# Fitting a nanobody to a mixed polar and hydrophobic surface

A site where hydrophobic side chains lie beside polar loops poses two chemical problems at once. A binder has to cover the nonpolar surface, and it has to replace the hydrogen bonds that polar groups lose when water is displaced. The site studied here was such a patch of helices and loops on the type 1 glutamine amidotransferase-like domain-containing protein of Actinobacillus equuli. Every structure and binding outcome below was predicted, and none was measured.

Target sequence: MQLFLCSYFAGIVDIFKDQMQPKMNGKKVLFIPTAAKVEKYDGYVDEAQIAFEKLGLQVQILDISEASEDDIKREMGKAAILYVSGGNTFYLLSELKKKNLLPFIRSCIDLGMVYVGESAGAIIASQDVSYISIMDDVVFGDKLGDFSALDIVEFNVLPHYGEFPFKEATQEILDIYGKVLNLIPINNAEAIVVNNGSYKILE

Starting nanobody: QVQLQESGGGLVQPGGSLRLSCAASGSDSSIVNGGWYRQAPGKQREPVAISLASSIGFYAEPVKGRFTISRDNAQNKVYLQMNSLKPEDTAVYYCWLLFPGDRPVSWGQGTQVTVSS

Predicted complex (target, then binder):
Amino acid sequence: MQLFLCSYFAGIVDIFKDQMQPKMNGKKVLFIPTAAKVEKYDGYVDEAQIAFEKLGLQVQILDISEASEDDIKREMGKAAILYVSGGNTFYLLSELKKKNLLPFIRSCIDLGMVYVGESAGAIIASQDVSYISIMDDVVFGDKLGDFSALDIVEFNVLPHYGEFPFKEATQEILDIYGKVLNLIPINNAEAIVVNNGSYKILE
Amino acid sequence: QVQLQESGGGLVQPGGSLRLSCAASGSDSSIVNGGWYRQAPGKQREPVAISLASSIGFYAEPVKGRFTISRDNAQNKVYLQMNSLKPEDTAVYYCWLLFPGDRPVSWGQGTQVTVSS
Repeated sequence: MQLFLCSYFAGIVDIFKDQMQPKMNGKKVLFIPTAAKVEKYDGYVDEAQIAFEKLGLQVQILDISEASEDDIKREMGKAAILYVSGGNTFYLLSELKKKNLLPFIRSCIDLGMVYVGESAGAIIASQDVSYISIMDDVVFGDKLGDFSALDIVEFNVLPHYGEFPFKEATQEILDIYGKVLNLIPINNAEAIVVNNGSYKILE
Repeated sequence: QVQLQESGGGLVQPGGSLRLSCAASGSDSSIVNGGWYRQAPGKQREPVAISLASSIGFYAEPVKGRFTISRDNAQNKVYLQMNSLKPEDTAVYYCWLLFPGDRPVSWGQGTQVTVSS
């Protein structure tokens, strides 16, 4: 199992390059920008795409909200890397559940697909995403009766820690949850790299 | 305007049990998350337990294995079952609940727990 969890992918591209080795050259990234669809600003999505292309990877963009479940699963089965963008965590989770993708993504990761999660995409690696409701608007996850997510790590990512405009929100989340949940705060220059059940925070 | 009411505190012998209850009034929404913190005389507040939306409980180290948090979303209630109580657990216990659209977490008046021979 190989996961790459970050706040801002374009800011940690050199870390990703060093960890992923040349063996990924020419491989396909299935690029999921869905979380950003309900956001006012999404410049980080374009930056992530450019970063993957500069690494020699083939980027295929796929919006979960617009594609059929069968087409999504077919393309995921071909991909070496799944990238899930930042944006609204609850919208992302709602769209993934509508297409029954959580168990399928877990299976693909178990079979060797690399998972790259940025911001919202990092948060959904945890068991339950409700801790992020101070930072992300729950209203965009309409019909979510349950905030269970990928459940592929035993910690909860707190992205953008100490970063404008999230300084106050991330500190409040840490104050409420941080002494009871296993929160891992990361800033825009850090990444959590997971290999076979252990992790490192790299800068 | 949400109001919280903690109950179930009292005097108990070491090794005893209590069940705290937290009820909300004044909200039309179901809770997203809830939790308990406590404050002993002369000490800072400390978290005790958190229940996330999936009803999974998380616990501070001093209470792990002895306390169990649970919730009833239909009634907007959160509970704390406290077993194997120690004198160190003596404090005022406060709940908090998070509702959709609330930016600060709501707090109640607290309930006293005293563990003494």

Residues were numbered sequentially along each chain, not by an antibody scheme. In the starting model, the binder's Pro47, Ile50, Leu52, Phe58 and Trp96 covered the target stretch from Ile176 to Leu181. Binder Asn33, Ala53 and Ser54 supplied hydrogen bonds to target Asp128, Ser130 and Tyr177. Each mutant was made from the best design so far, the incumbent, and compared with it.

## 1. S55G

S55G, in CDR2, was predicted to bind worse than the starting design, which remained the incumbent. Ser55 had made no consistent contact with the target, and the mutant could not be placed reliably, so contacts did not explain the loss. Glycine may have loosened the loop that presented the neighboring hydrogen-bonding residues.

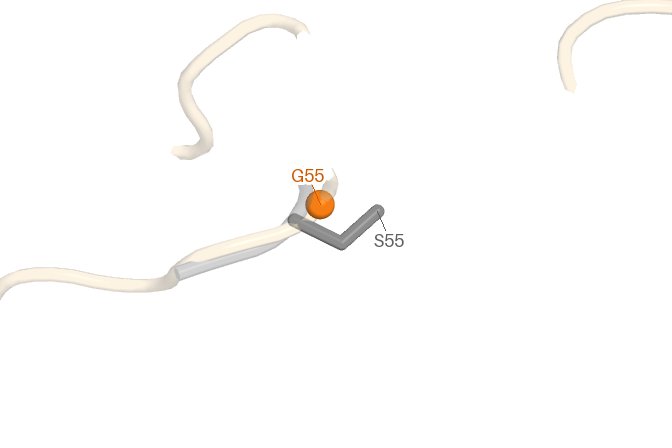
S55G is shown with the old side chain in gray and the new in orange; target residues are blue in close-ups, but none was near enough to draw here. Only one of the repeated predictions is pictured each time, with dashes for its possible hydrogen bonds; only those that persist from model to model count as bonds in the text.

## 2. I56L

The CDR2 mutation I56L scored level with the incumbent and was not kept. Isoleucine and leucine both rested against target Gln127, suggesting that this contact was indifferent to where the side chain branched.

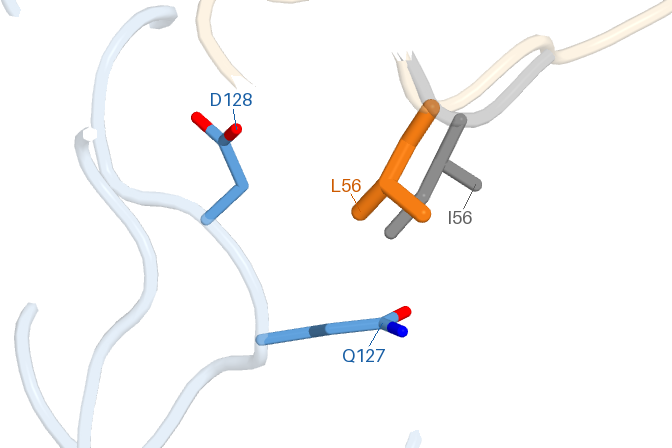
I56L is shown beside target Gln127 and Asp128.

## 3. A53H/F58Y/V105I

A53H/F58Y/V105I was computed to be favorable and became the incumbent. In CDR2, His53 kept alanine's backbone hydrogen bond to target Ser130 and its contact with Phe147, while also reaching Asp146. Tyr58 lay against target Val180 and Leu181 as phenylalanine had.

In CDR3, Val105 had grazed target Ile176, whereas Ile105 found no lasting partner. Binder Ile50 gained contact with target Leu181. Broader coverage may have helped, but no single mutation could be credited.

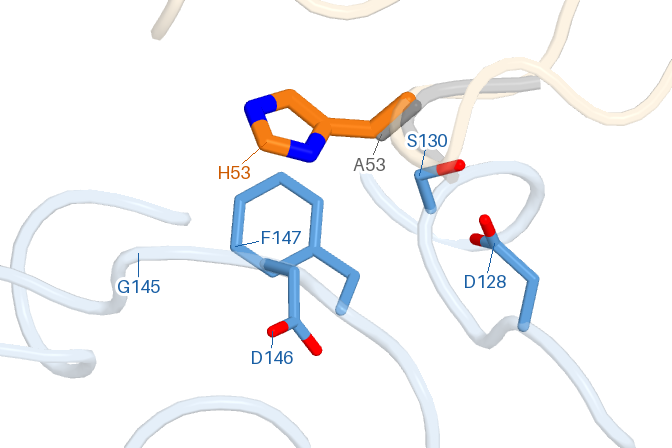
A53H is shown with target Asp128, Ser130, Asp146 and Phe147.

## 4. V32A/I56R/Y58F

V32A/I56R/Y58F scored far below the incumbent and was discarded. Beforehand, CDR1 Val32 had lightly touched target Ser130, Ser133 and Phe147, Ile56 had met target Gln127, and Tyr58 had covered target Val180 and Leu181. The mutations shrank a hydrophobic side chain, added a charge and removed a hydroxyl. With no dependable model of the new complex, their effects could not be separated.

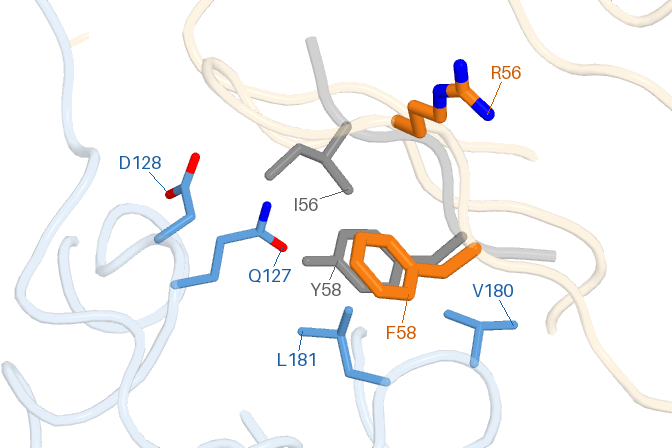
Y58F and I56R are shown with target Gln127, Asp128, Val180 and Leu181.

## 5. H53N

With H53N, the nanobody was predicted to bind far better, and this mutant took over as incumbent. Asn53 gave up histidine's contact with target Asp146 but retained the Phe147 contact and the backbone hydrogen bond to Ser130. Its backbone now also bonded to target Asp128, and its side chain to the backbone of Phe147. Elsewhere, binder Pro104 lost contact with target Ile134.

A compact amide is well suited to pairing with exposed backbone, and it plausibly fitted these target loops better than the bulkier imidazole.

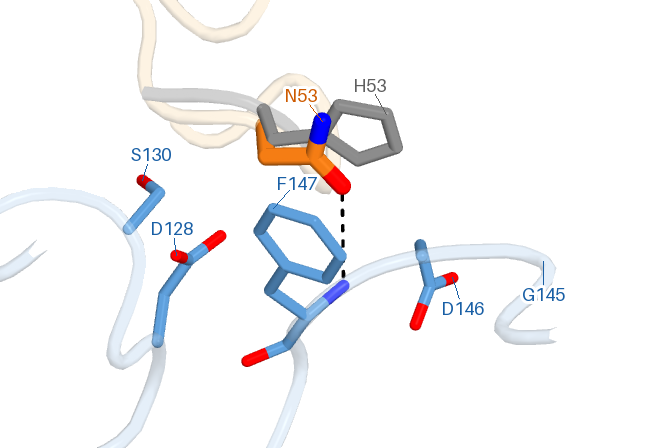
H53N is shown among target Asp128, Ser130, Asp146 and Phe147.

## 6. V32L/N53A/I56R

V32L/N53A/I56R was computed to be neutral, so the incumbent stood. Ala53 lost asparagine's hydrogen bonds to target Asp128 and Phe147. Meanwhile, Leu32 contacted target Ser130 as well as Phe147, and Arg56 added a hydrogen bond to the existing contact with target Gln127. Binder Ser54 shifted its packing from target Asp146 to Asp128, and binder Leu98 reached target Ile134.

Gains may have offset losses. Arg56 was evidently tolerable in this setting, making it a less likely sole cause of the drop in mutant 4.

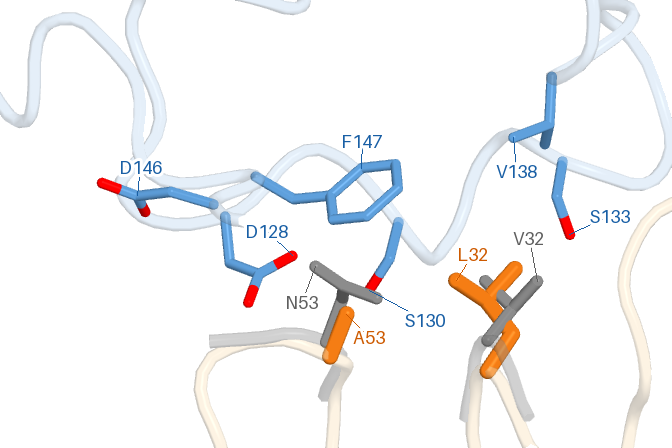
N53A and V32L are shown with target Asp128, Ser130, Ser133 and Phe147.

## 7. P104E

P104E, in CDR3, was expected to help and was carried forward. Pro104 had leaned on target Ile176, while Glu104 only brushed Ile134 and Glu172. Binder Leu98 gained contact with target Ile134, and binder Tyr58 lost contact with target Val180.

Glutamate's own faint contacts, including an approach to another acid, hardly explained the gain. Removing proline's backbone constraint may instead have let CDR3 settle more comfortably.

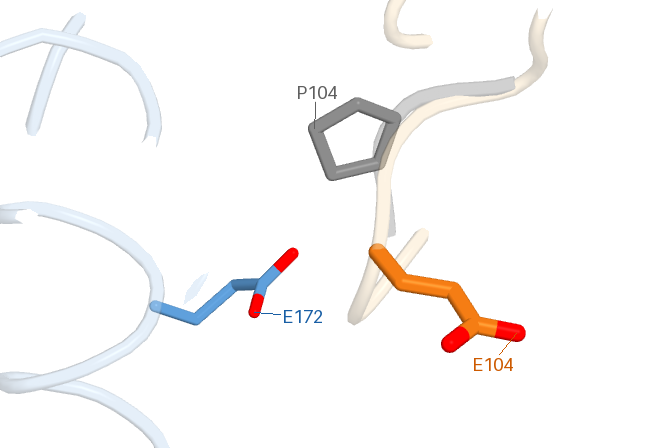
P104E is shown near target Glu172, with the old binder laid onto the new pose.

## 8. I50L

The CDR2 mutant I50L scored below the incumbent and was dropped. Leucine touched the same target residues as isoleucine, namely Tyr177, Val180 and Leu181, and binder Tyr58 even regained Val180. No lost contact accounted for the result, although the beta-branched shape of isoleucine may have matched this hydrophobic patch more closely.

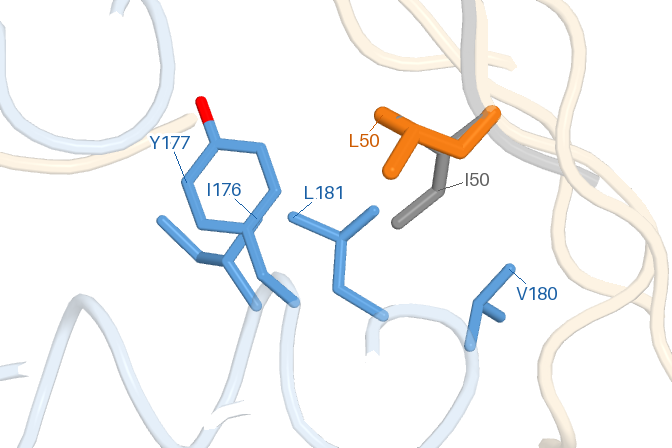
I50L is shown against target Ile176, Tyr177, Val180 and Leu181.

## 9. E104D

E104D left predicted binding about the same, and Glu104 stayed. The shorter acid skimmed target Ile134 and Glu172 just as glutamate had, so side-chain reach seemed to matter little.

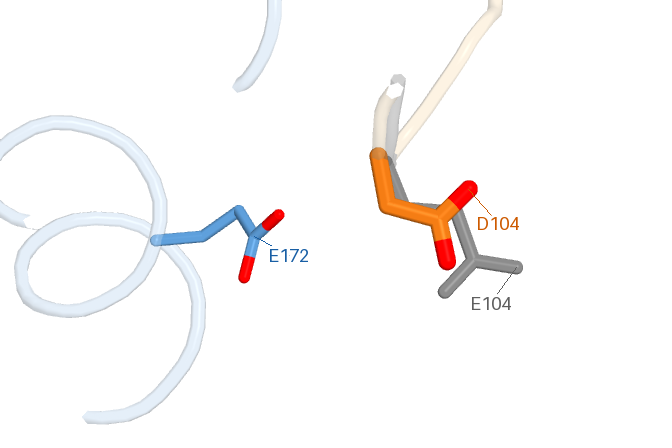
E104D is shown beside target Glu172.

## 10. L52H

L52H, in CDR2, was computed to be strongly unfavorable and was rejected. Leu52 had nestled against target Asp128, Tyr177 and Leu181, where the polar and hydrophobic parts of the site met. The mutant yielded no trustworthy bound arrangement. A flat, polar ring probably fitted poorly into space that had suited an aliphatic side chain.

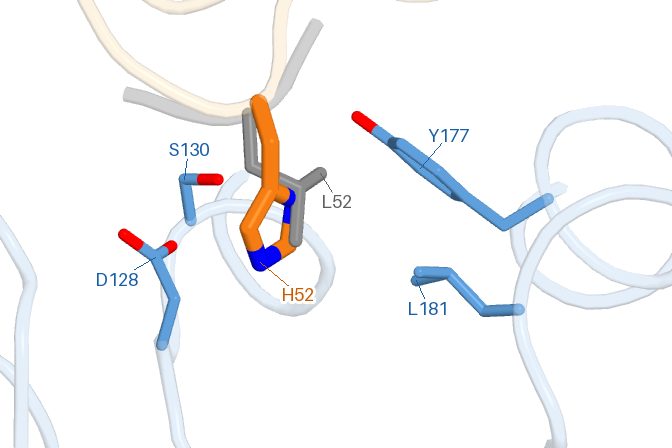
L52H is shown with target Asp128, Ser130, Tyr177 and Leu181.

## 11. E104R

The charge reversal E104R was expected neither to help nor to hurt, leaving the incumbent in place. Arginine lost the faint contact with target Ile134 and only grazed Glu172, forming no salt bridge. An opposite charge nearby was apparently not enough to create a useful interaction.

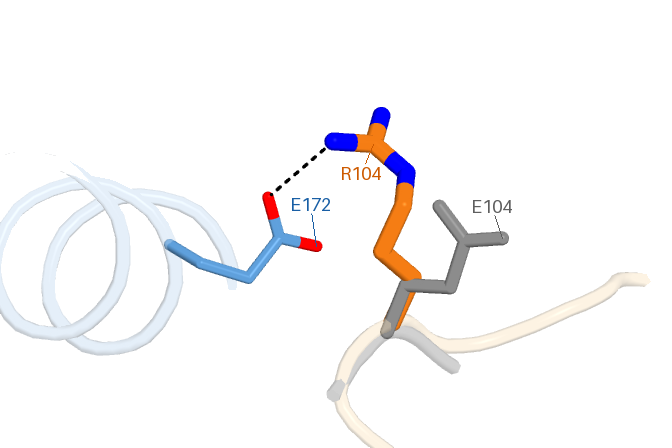
E104R is shown near target Glu172.

## 12. Y59F

Y59F, in CDR2, scored on a par with the incumbent and was not adopted. Either ring made only glancing contact with target Val180, and the hydroxyl appeared dispensable at this edge of the interface.

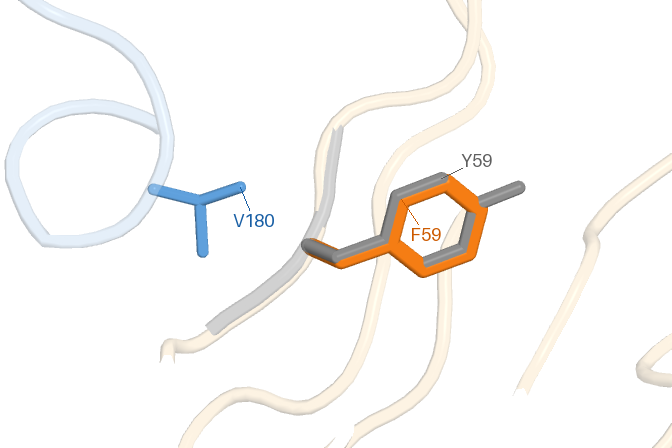
Y59F is shown next to target Val180.

## 13. V32L/S54L/D102G

V32L/S54L/D102G was predicted to bind far worse and was set aside. Leu32 pressed more fully against target Ser130 and Phe147 than valine had. Leu54 kept the backbone hydrogen bond to target Asp128 and spread over Gln127, Asp128, Asp146 and Ser148, but lost serine's side-chain bond to Asp128. In CDR3, Gly102 gave up aspartate's light contacts with target Ser133 and Ile134.

Binder Ile50, Ile56 and Leu98 also lost their respective contacts with target Leu181, Gln127 and Ile134. Covering a carboxylate while removing its hydroxyl partner was a plausible cause, though S54L was not tested alone.

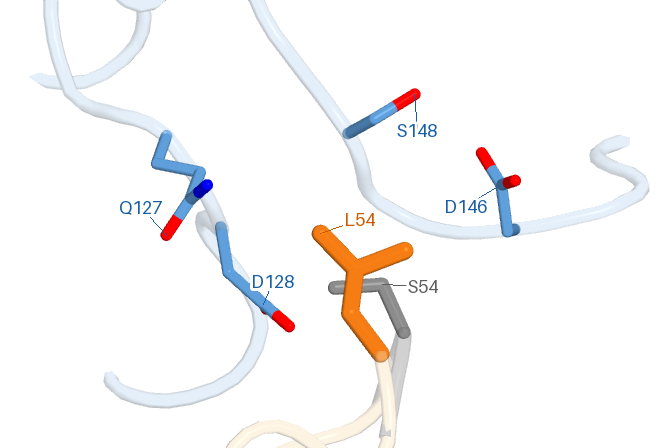
S54L is shown among target Gln127, Asp128, Asp146 and Ser148.

## 14. V32E

In CDR1, V32E was expected to hurt greatly, and valine was retained. Val32 had sat loosely beside target Ser130, Ser133 and Phe147. Glutamate made a hydrogen bond to Ser133, but binder Asn53 lost its backbone bond to target Asp128, and binder Leu98 left target Ile134. The new bond probably could not repay the cost of placing a charge near an aromatic surface and disturbing other contacts.

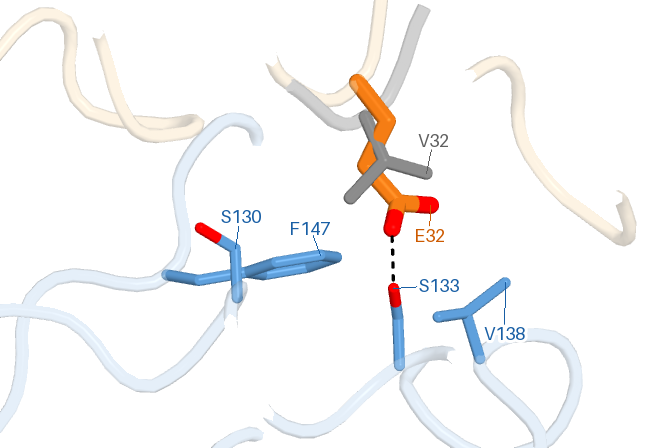
V32E is shown with target Ser130, Ser133, Val138 and Phe147.

## 15. E104V

E104V was computed to make no appreciable difference and was not kept. Valine lost the marginal contact with target Ile134 and just reached Glu172. Acidic, basic and nonpolar residues had now performed alike here, supporting the inference that P104E had helped by removing proline.

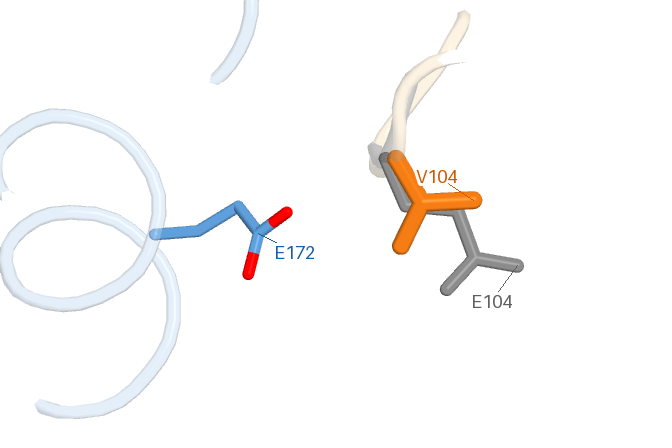
E104V is shown beside target Glu172.

## 16. Y58F

The reversion Y58F scored about even with the incumbent, which kept its tyrosine. Phenylalanine preserved the contact with target Leu181 but lost a hydrogen bond that Tyr58 now made to target Gln127. The ring therefore seemed to matter more than the hydroxyl. This also cast suspicion on V32A in mutant 4, although the backgrounds differed.

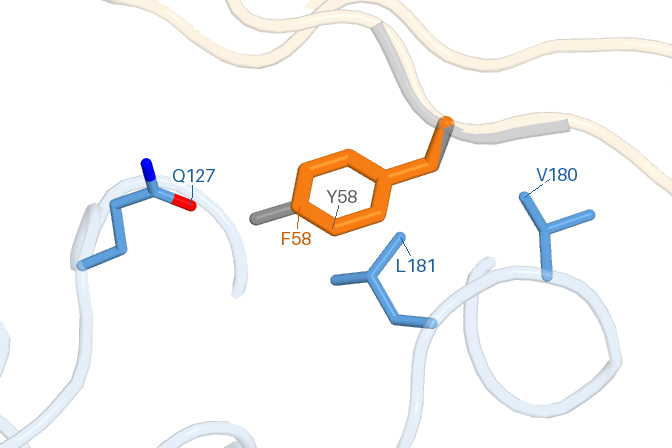
Y58F is shown with target Gln127, Val180 and Leu181.

## 17. V32L/N53A/E104P

V32L/N53A/E104P was computed to be unfavorable, and the incumbent was unchanged. Leu32 again lay against target Ser130 and Phe147, while Ala53 lacked the hydrogen bonds to target Asp128 and Phe147. Pro104 exchanged glutamate's faint contacts for target Ile176, which binder Ile105 ceased to touch. Binder Ser54 lost target Asp146, and binder Arg103 gained a salt bridge to target Glu172.

Restoring proline was a likely contributor, given mutant 7, but the missing asparagine bonds may also have counted.

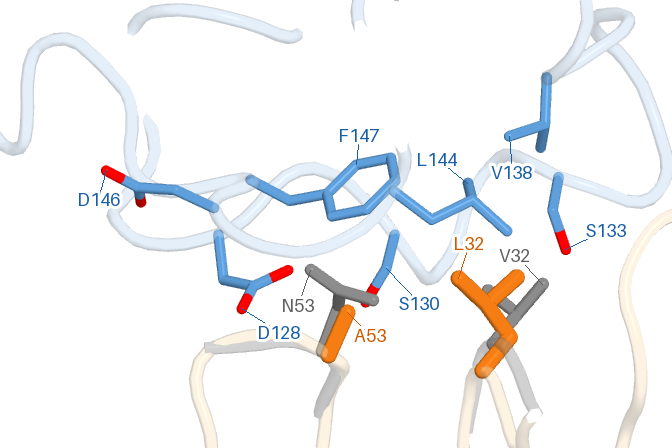
N53A and V32L are shown with target Asp128, Ser130, Asp146 and Phe147.

## The resulting design

The best design overall was mutant 7, which carried A53N/F58Y/P104E/V105I relative to the start. It was predicted to bind far better than the starting nanobody, and its interface was modelled with confidence.

Final sequence: QVQLQESGGGLVQPGGSLRLSCAASGSDSSIVNGGWYRQAPGKQREPVAISLNSSIGYYAEPVKGRFTISRDNAQNKVYLQMNSLKPEDTAVYYCWLLFPGDREISWGQGTQVTVSS

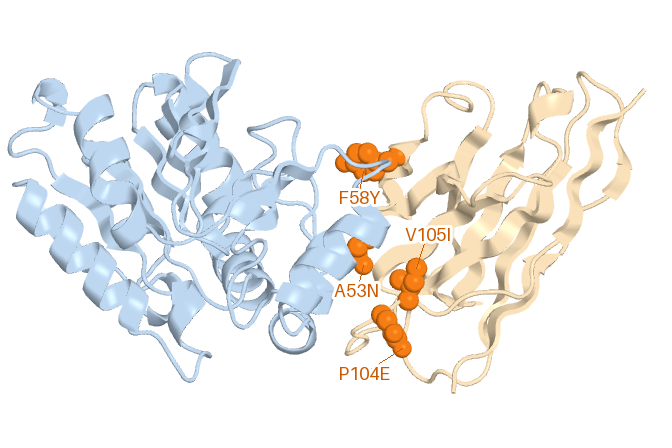
The whole final complex is shown with the target in pale blue, the binder in pale orange and the side chains that differ from the start as orange spheres.

## What the target wanted from a binder

On the polar side, the predictions favored compact hydrogen-bonding side chains. Binder Asn53 engaged target Asp128, Ser130 and Phe147, and Ser54 offered its hydroxyl to target Asp128. Binder Asn33, which was never varied, bonded to target Ser130 and Tyr177.

Over the target's Tyr177, Val180 and Leu181 patch, they favored aliphatic residues, with isoleucine at binder position 50 and leucine at 52, alongside either tyrosine or phenylalanine at 58. Binder Pro47, Trp96, Leu98 and Ile105 extended the nonpolar coverage, though none was tested individually. A modest hydrophobic residue appeared to suit position 32, while 56 and 59 accepted conservative changes and 104 accepted every proline replacement tried.

The predictions argued against an acid at binder position 32, leucine at 50, histidine at 52, glycine at 55, proline at 104 and, less certainly, a bulky hydrophobic residue at 54. Overall, they favored preserving the close fit of CDR2 over adding isolated hydrogen bonds or charge pairs at the rim.